A phenylalanine on a surface loop, close to a glutamine and an aspartate, marks the site on the flagellar assembly factor FliW that this antibody Fv addresses. All structures and outcomes described here are model predictions, and none comes from an experiment.

Target sequence: MPEEQNIITFREGLPGLPELRKFTLVALQDSFLFYFLQSVEDDNTCFILINPFDLFPEYEFDLPEAEIKKVDGLSPEDLAFFCIVNASEGFKNATVNLLAPVIVNTVNKLARQVVLNDSRYSVRHPLPQIKERGEG

Starting design: VH: QVHLQQSGAELMKPGASVKISCKATGYSFDESTFEWVKQRPGHGLEWLGEIILLVYFVHYNEKFKGKATFTTDTSSNTAYMQLSSLTSEDSAVYYCSRKHTGSPPDYWGQGTSVTVSS VL: DIVMTQATPSIPVTPGESVSISCRSNKSLLNLLGDTFLYWFLQRPGQSPRLLIFRVSNRASGVPDRFSGSGSGTAFTLRISRVEAADVGIYFCLQRISLPPTFGAGTKLELK

Structure prediction before any mutation:
Amino acid sequence: MPEEQNIITFREGLPGLPELRKFTLVALQDSFLFYFLQSVEDDNTCFILINPFDLFPEYEFDLPEAEIKKVDGLSPEDLAFFCIVNASEGFKNATVNLLAPVIVNTVNKLARQVVLNDSRYSVRHPLPQIKERGEG
Amino acid sequence: QVHLQQSGAELMKPGASVKISCKATGYSFDESTFEWVKQRPGHGLEWLGEIILLVYFVHYNEKFKGKATFTTDTSSNTAYMQLSSLTSEDSAVYYCSRKHTGSPPDYWGQGTSVTVSS
Amino acid sequence: DIVMTQATPSIPVTPGESVSISCRSNKSLLNLLGDTFLYWFLQRPGQSPRLLIFRVSNRASGVPDRFSGSGSGTAFTLRISRVEAADVGIYFCLQRISLPPTFGAGTKLELK
Repeated sequence: MPEEQNIITFREGLPGLPELRKFTLVALQDSFLFYFLQSVEDDNTCFILINPFDLFPEYEFDLPEAEIKKVDGLSPEDLAFFCIVNASEGFKNATVNLLAPVIVNTVNKLARQVVLNDSRYSVRHPLPQIKERGEG
Repeated sequence: QVHLQQSGAELMKPGASVKISCKATGYSFDESTFEWVKQRPGHGLEWLGEIILLVYFVHYNEKFKGKATFTTDTSSNTAYMQLSSLTSEDSAVYYCSRKHTGSPPDYWGQGTSVTVSS
Repeated sequence: DIVMTQATPSIPVTPGESVSISCRSNKSLLNLLGDTFLYWFLQRPGQSPRLLIFRVSNRASGVPDRFSGSGSGTAFTLRISRVEAADVGIYFCLQRISLPPTFGAGTKLELK
């Protein structure tokens, strides 16, 4: 099953969570935009990821070859790219970390979070908000 | 059993705004994603955007940004689309469709015809 | 925007025939995790669209097994075996790999 084949391994963990290395990746509601990255090792740890290129058309960066090699990659064409959504203050105030994308080698499912050296991007870029009737 | 009931046909003057409703019955509204699709004769189907209630996210097709606005009313299980500054280009049938967690867009409303007169 | 092309606007059929409807994209619909985001819809006369096939080859609930989808990358086919009168309508392909999702112009299936 594709879902059982979507175990993603962070060889060095995520920043601040070095002990959590294995995650499953599941698309939200057959959406191309949102994914859940669920820790296999801690049921209480889940991240929301987005595909940044579909949501932010001008988002671009050069990925150093050293980062590609850290996921045993040969070229950027084998990589999938995601950004982590921060919803700690609720989804109405959600932001996305464009400065530190997650790269996934789609051949071997190794992943790492890469901090870009690029002043254009914020760790707290706003996401569009839903207007509920009470906000009108 | 899921059903999407859209509001009735609208005859509108240029420059006005119209609000189309899409009432969902048969399940949890706040786990749904609603999409809006425009159909004109000779132009096929165009995706206007989506509202993803589970994560409070809205996304518009750039072509319709500023034209369409999506809102919801969870107490009545209703999704809305407002079209502003109407022109003859907005004369079309508008559909809402619904996606549920882990499923493709599998339910469609009956459509709402909007006609913008001169 | 990804362009979805259905080169044949109309296909006349006799009930009982098998027919194939083609759809092509100008970019690959395969994501890097192995899923292909190609969908088929049927709009019968006077009705709203109905999902037939999702992710290339998966039949939606209630869709008969005489409908099948195939293809990869940029070229896709919907096959209908033993066409029935109820199969008349316009068939649309849709991509959902990138924003905005885009539809093909449609292929009308007509009884002849």

Numbering runs sequentially along each chain and follows no antibody scheme. At the start, CDR-L3 rests against that phenylalanine, target Phe32, while polar groups from the antibody meet target Gln29 and Asp30. CDR-H2 covers target Phe34, Phe91 and Ile130, and CDR-L1 reaches target Leu25.

## Candidate 1

Heavy-chain L53Y and Y56D with light-chain Y39N rank lower than the starting design. The variant cannot be placed reliably, so its contacts are unknown. It gives up a heavy-chain ring that lies against target Phe91, Lys92 and Ile130, and a light-chain tyrosine that hydrogen-bonds to target Asp30. A short, charged aspartate is plausibly a poor substitute on that largely nonpolar patch.

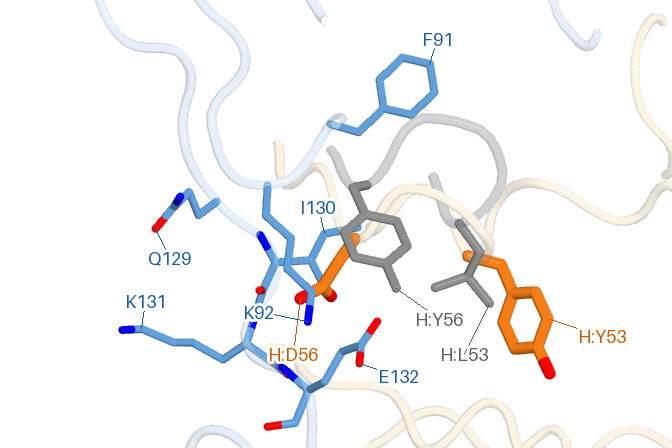
Heavy-chain Y56D and L53Y are overlaid on the earlier pose near target Phe91, Lys92 and Ile130, with old side chains gray, new ones orange and target residues blue. Here and below, any dashes link polar atoms that lie close in one sampled model; the description keeps to bonds found in a majority of the models.

## Candidate 2

Heavy-chain V55Y with light-chain L32Y and I97M is disfavored by the calculation. The original valine touches target Leu28, Phe34 and Phe91, the leucine meets target Ala80 and Thr106, and the isoleucine grazes target Phe32. The tyrosines may be too bulky here, but no dependable pose is available to check this.

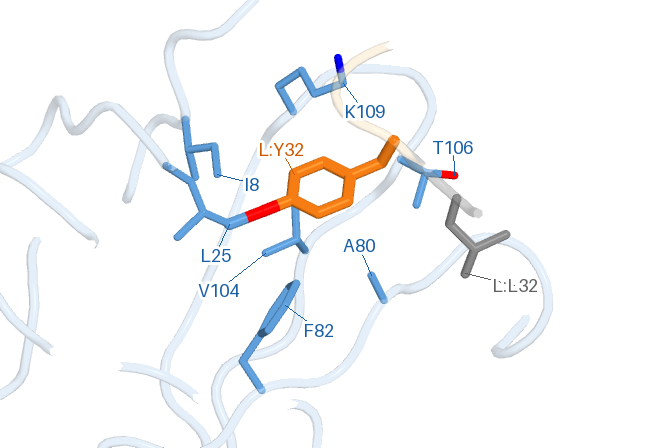
Light-chain L32Y is shown near target Leu25, Ala80, Phe82 and Thr106.

## Candidate 3

Pairing heavy-chain S32K with light-chain L33F gives a poorer predicted binder. Beforehand, the serine only skims target Gln29 and the leucine rests on target Leu25. Both replacements add bulk, but the new arrangement is uncertain and neither can be singled out.

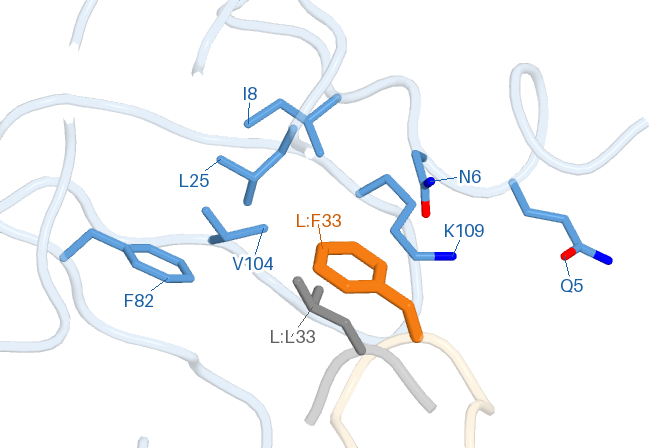
Light-chain L33F is shown beside target Asn6, Ile8 and Leu25.

## Candidate 4

With heavy-chain T33I and L53P and light-chain Y39V, the modelled interaction gets weaker. The hydroxyls that bond to target Gln29 and Asp30 are removed, and proline may distort CDR-H2 near target Ile130. These explanations are tentative because the model settles on no clear placement.

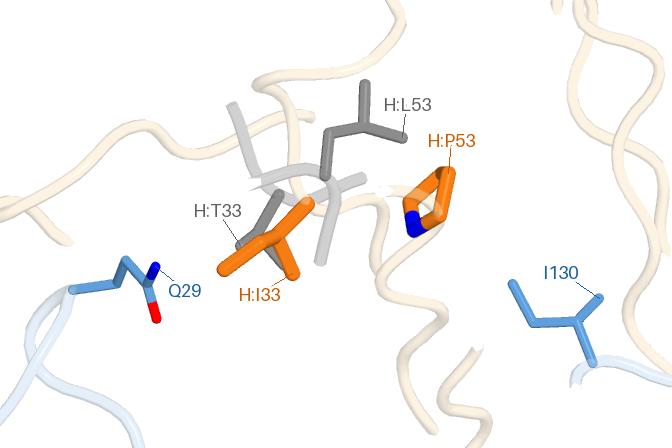
Heavy-chain T33I and L53P are shown with target Gln29 and Ile130.

## Candidate 5

Heavy-chain T33I with light-chain L99M ranks about level with the starting design and is not retained. Isoleucine cannot keep threonine's hydrogen bond to target Gln29, and methionine holds target Phe32 and Asp54 but releases target Leu33. Other bonds to target Gln29 also lapse, perhaps offset by new ones from heavy-chain His59 and Thr72 to the target backbone.

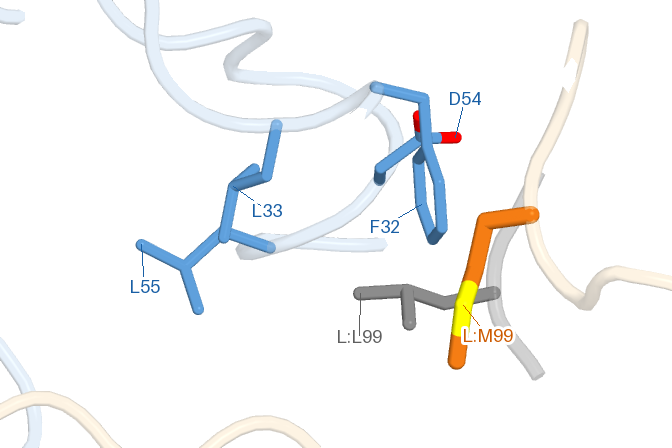
Light-chain L99M is shown near target Phe32, Leu33 and Asp54.

## Candidate 6

Heavy-chain I51R and light-chain Y39Q together rank lower. No trustworthy pose emerges. The arginine puts a charge where isoleucine made nonpolar contact with target Ile130, a likely mismatch, while the glutamine replaces the tyrosine bonded to target Asp30.

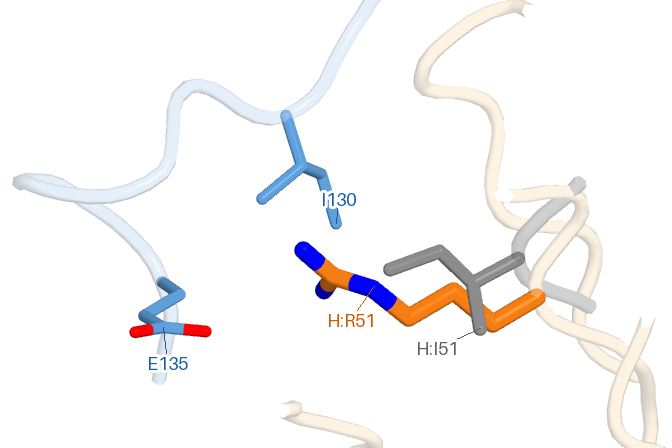
Heavy-chain I51R is shown with target Ile130 and Glu135.

## Candidate 7

Light-chain Y39Q, now with heavy-chain P104E, leaves the ranking essentially unchanged, and the starting design stays. Neither new side chain holds a lasting target contact, but light-chain Phe37 settles against target Asp30. The tyrosine's hydrogen bond therefore seems dispensable, which points to heavy-chain I51R as the likelier liability in candidate 6.

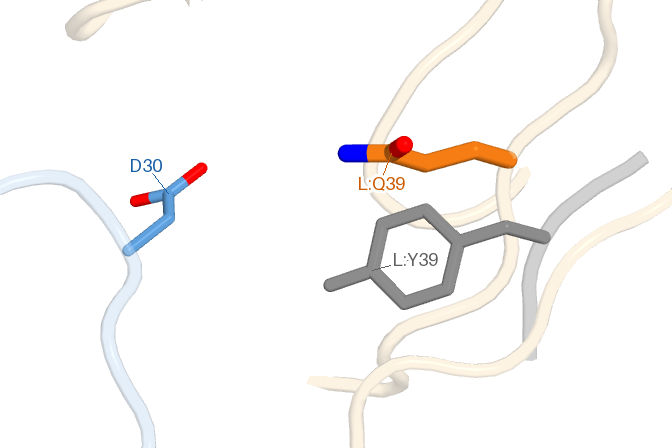
Light-chain Y39Q is shown beside target Asp30.

## Candidate 8

Heavy-chain V55L with light-chain F37Y is favored by the calculation and becomes the best design so far. Leucine meets the same target residues as valine, Leu28, Phe34 and Phe91, and its extra length may fill this hydrophobic patch better. The tyrosine brushes target Ala27 and Ser31 as well as Asp30. Either replacement could account for the gain.

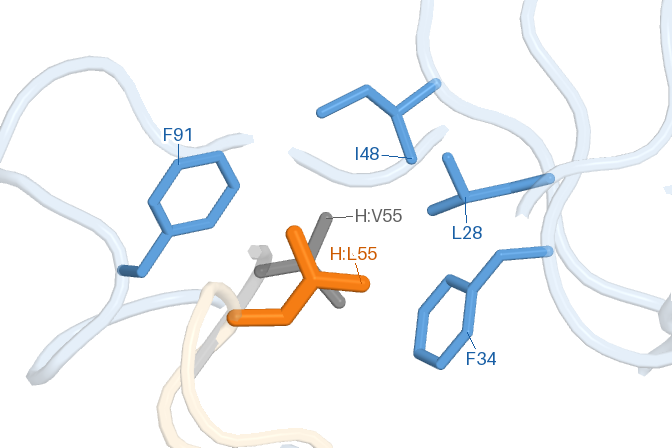
Heavy-chain V55L is shown among target Leu28, Phe34 and Phe91.

## Candidate 9

Adding heavy-chain P104N and light-chain R96Y makes the modelled interaction stronger, and both are kept. The local contacts do not explain why: asparagine loses proline's faint contact with target Asp30, and tyrosine touches target Phe32 more lightly than arginine did. Farther away, heavy-chain Val58 gains target Pro128, and heavy-chain Thr72 forms a backbone hydrogen bond with target Lys131.

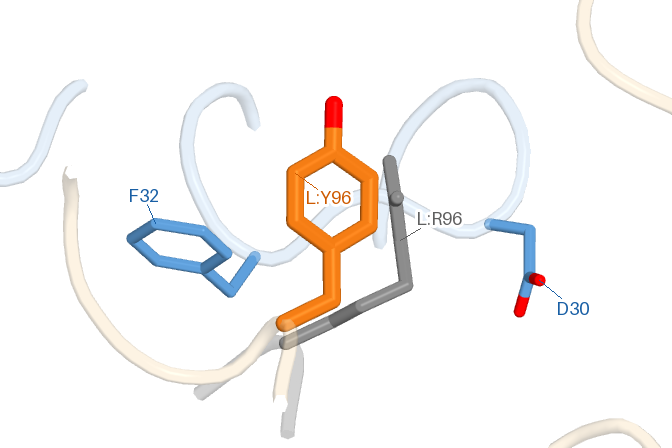
Light-chain R96Y is shown with target Asp30 and Phe32.

## Candidate 10

Light-chain L32I and L99G yield a better predicted binder and are carried forward. Isoleucine keeps target Phe82 and Lys109 while trading target Leu25 for Val104 and Thr106. Glycine surrenders most of leucine's contact with target Phe32, Leu33 and Asp54, but heavy-chain Trp47 and His59 now close against target Phe32. Removing a side chain may let that ring seat better between the chains, although the pair is not tested separately.

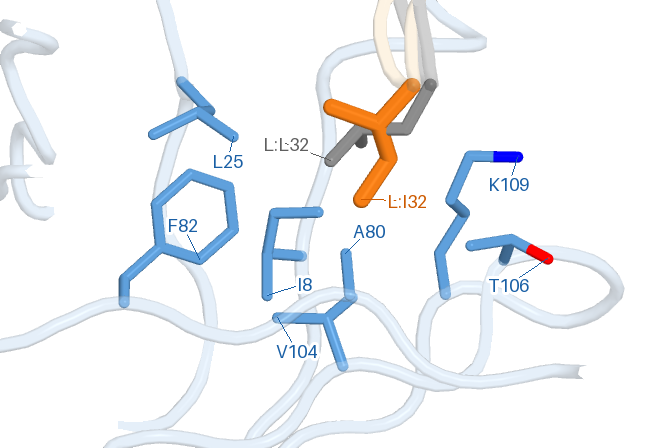
Light-chain L32I is shown among target Phe82, Val104, Thr106 and Lys109.

## Candidate 11

Heavy-chain L54S with light-chain I32V makes no clear difference to the ranking, and neither is adopted. Serine, like leucine, only grazes target Phe91. The smaller valine touches target Ala80 and Thr106 but no longer Phe82, Val104 or Lys109. A new hydrogen bond from heavy-chain His100 to target Asp30 may compensate.

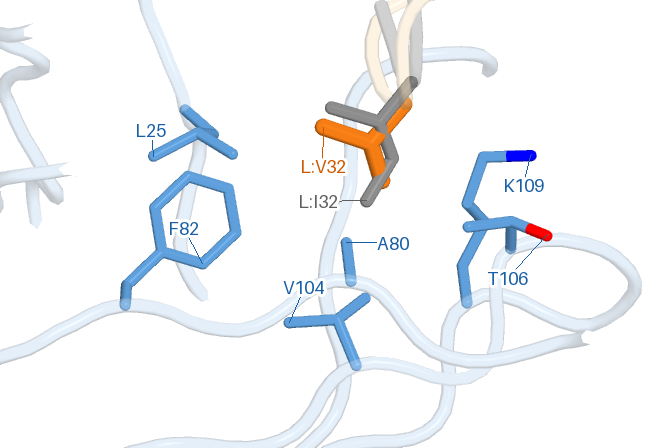
Light-chain I32V is shown near target Ala80, Phe82 and Thr106.

## Candidate 12

Heavy-chain I52W and light-chain G99Y are disfavored relative to the best design so far. Tryptophan extends beyond target Phe34 to Leu28, Gln29 and Ser31, and tyrosine covers target Phe32, Leu33 and Asp54. However, heavy-chain Trp47 and His59 lose target Phe32, suggesting that the large rings displace more useful packing than they add.

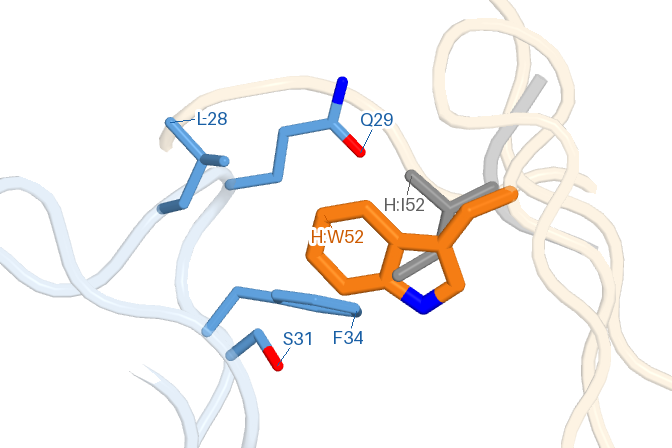
Heavy-chain I52W is shown with target Leu28, Gln29, Ser31 and Phe34.

## Candidate 13

Light-chain I32T and L33F weaken the modelled interaction. The polar threonine meets target Ala80 and Thr106, losing the hydrophobic target residues Phe82 and Val104. Phenylalanine keeps target Leu25 but leaves target Val26, Ala27 and Tyr35 for Asn6, Ile8, Phe82 and Lys109. As in candidate 3, the ring may fit less well than leucine, though it is never tried alone.

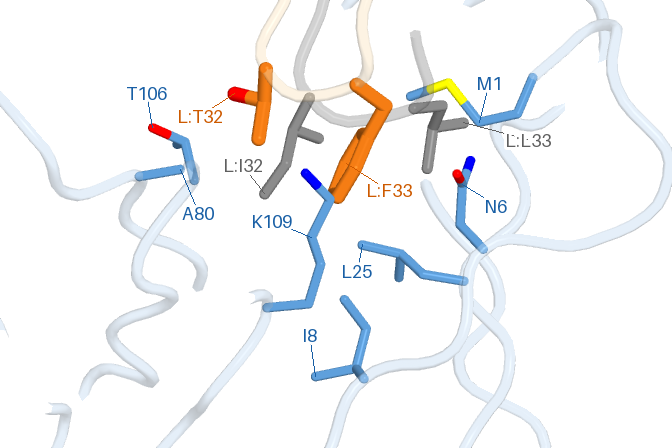
Light-chain L33F and I32T are shown near target Asn6, Leu25, Ala80 and Thr106.

## Candidate 14

Heavy-chain V58L with light-chain G34S is a poorer predicted binder. Leucine retains target Gln129 and Ile130 but loses target Pro128, while serine, like glycine, scarcely reaches target Gln5. The β-branched valine may better suit this stretch of target, although a cost from replacing the flexible glycine is also possible.

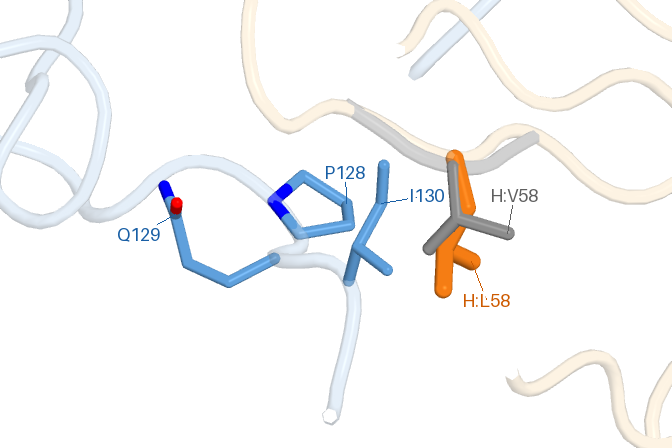
Heavy-chain V58L is shown alongside target Pro128, Gln129 and Ile130.

## Candidate 15

Heavy-chain T33I, L54Y and K99R rank higher than the best design so far, and all are kept. Isoleucine drops threonine's hydrogen bond to target Gln29 and lies against target Ser31, while the tyrosine supplies a new bond to that glutamine. Arginine keeps lysine's bond to the backbone of target Asp30, but not to that of Gln29. The tyrosine may be covering for the lost threonine, which would fit the absence of a gain with T33I in candidates 4 and 5.

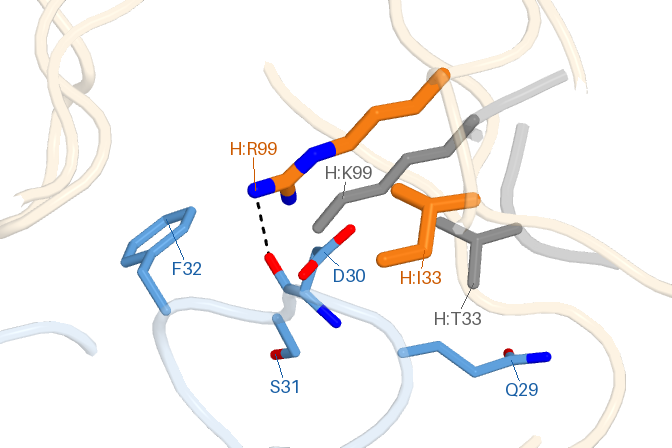
Heavy-chain K99R and T33I are shown with target Gln29, Asp30 and Ser31.

## The resulting design

Candidate 15 is the best overall and ranks far higher than the start, with a confidently predicted interface. It carries heavy-chain T33I, L54Y, V55L, K99R and P104N, and light-chain L32I, F37Y, R96Y and L99G.

Final sequence: VH: QVHLQQSGAELMKPGASVKISCKATGYSFDESIFEWVKQRPGHGLEWLGEIILYLYFVHYNEKFKGKATFTTDTSSNTAYMQLSSLTSEDSAVYYCSRRHTGSNPDYWGQGTSVTVSS VL: DIVMTQATPSIPVTPGESVSISCRSNKSLLNILGDTYLYWFLQRPGQSPRLLIFRVSNRASGVPDRFSGSGSGTAFTLRISRVEAADVGIYFCLQYISGPPTFGAGTKLELK

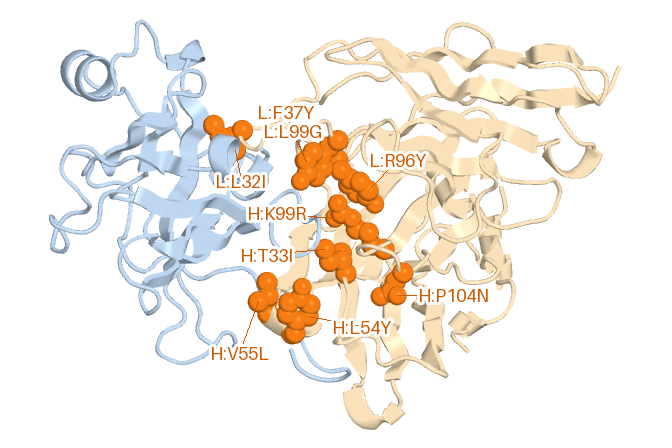
The whole final complex is shown with the target pale blue, the binder pale orange and the side chains that differ from the start as orange spheres.

## What FliW wants from a binder

The predictions favor enclosing target Phe32 with both chains, using heavy-chain Trp47 and His59 and light-chain Tyr96 and Pro101, with light-chain Gly99 apparently leaving room. The neighboring polar residues take polar partners: heavy-chain Tyr54 bonds to target Gln29, while target Asp30 receives a salt bridge from light-chain Arg55 and a bond to its backbone from heavy-chain Arg99.

On either side, the favored contacts are mostly hydrophobic. Heavy-chain Ile52, Leu55, Tyr56 and Phe57 cover the patch around target Phe34 and Phe91. Heavy-chain Ile51, Val58 and Thr72 hold target Ile130, the last two also pairing with the nearby target backbone. Medium-sized aliphatic side chains, light-chain Ile32 and Leu33, suit the strands around target Leu25 and Phe82.

Because replacements always come in groups, the cautions are inferences. The predictions disfavor designs with charge at heavy-chain positions 51 or 56, tyrosine or proline at heavy-chain 53, leucine at heavy-chain 58, or aromatic rings at heavy-chain 52 and 55 or light-chain 32 and 33. At these last four positions they favor a compact nonpolar side chain, even where a larger one touches more of the target.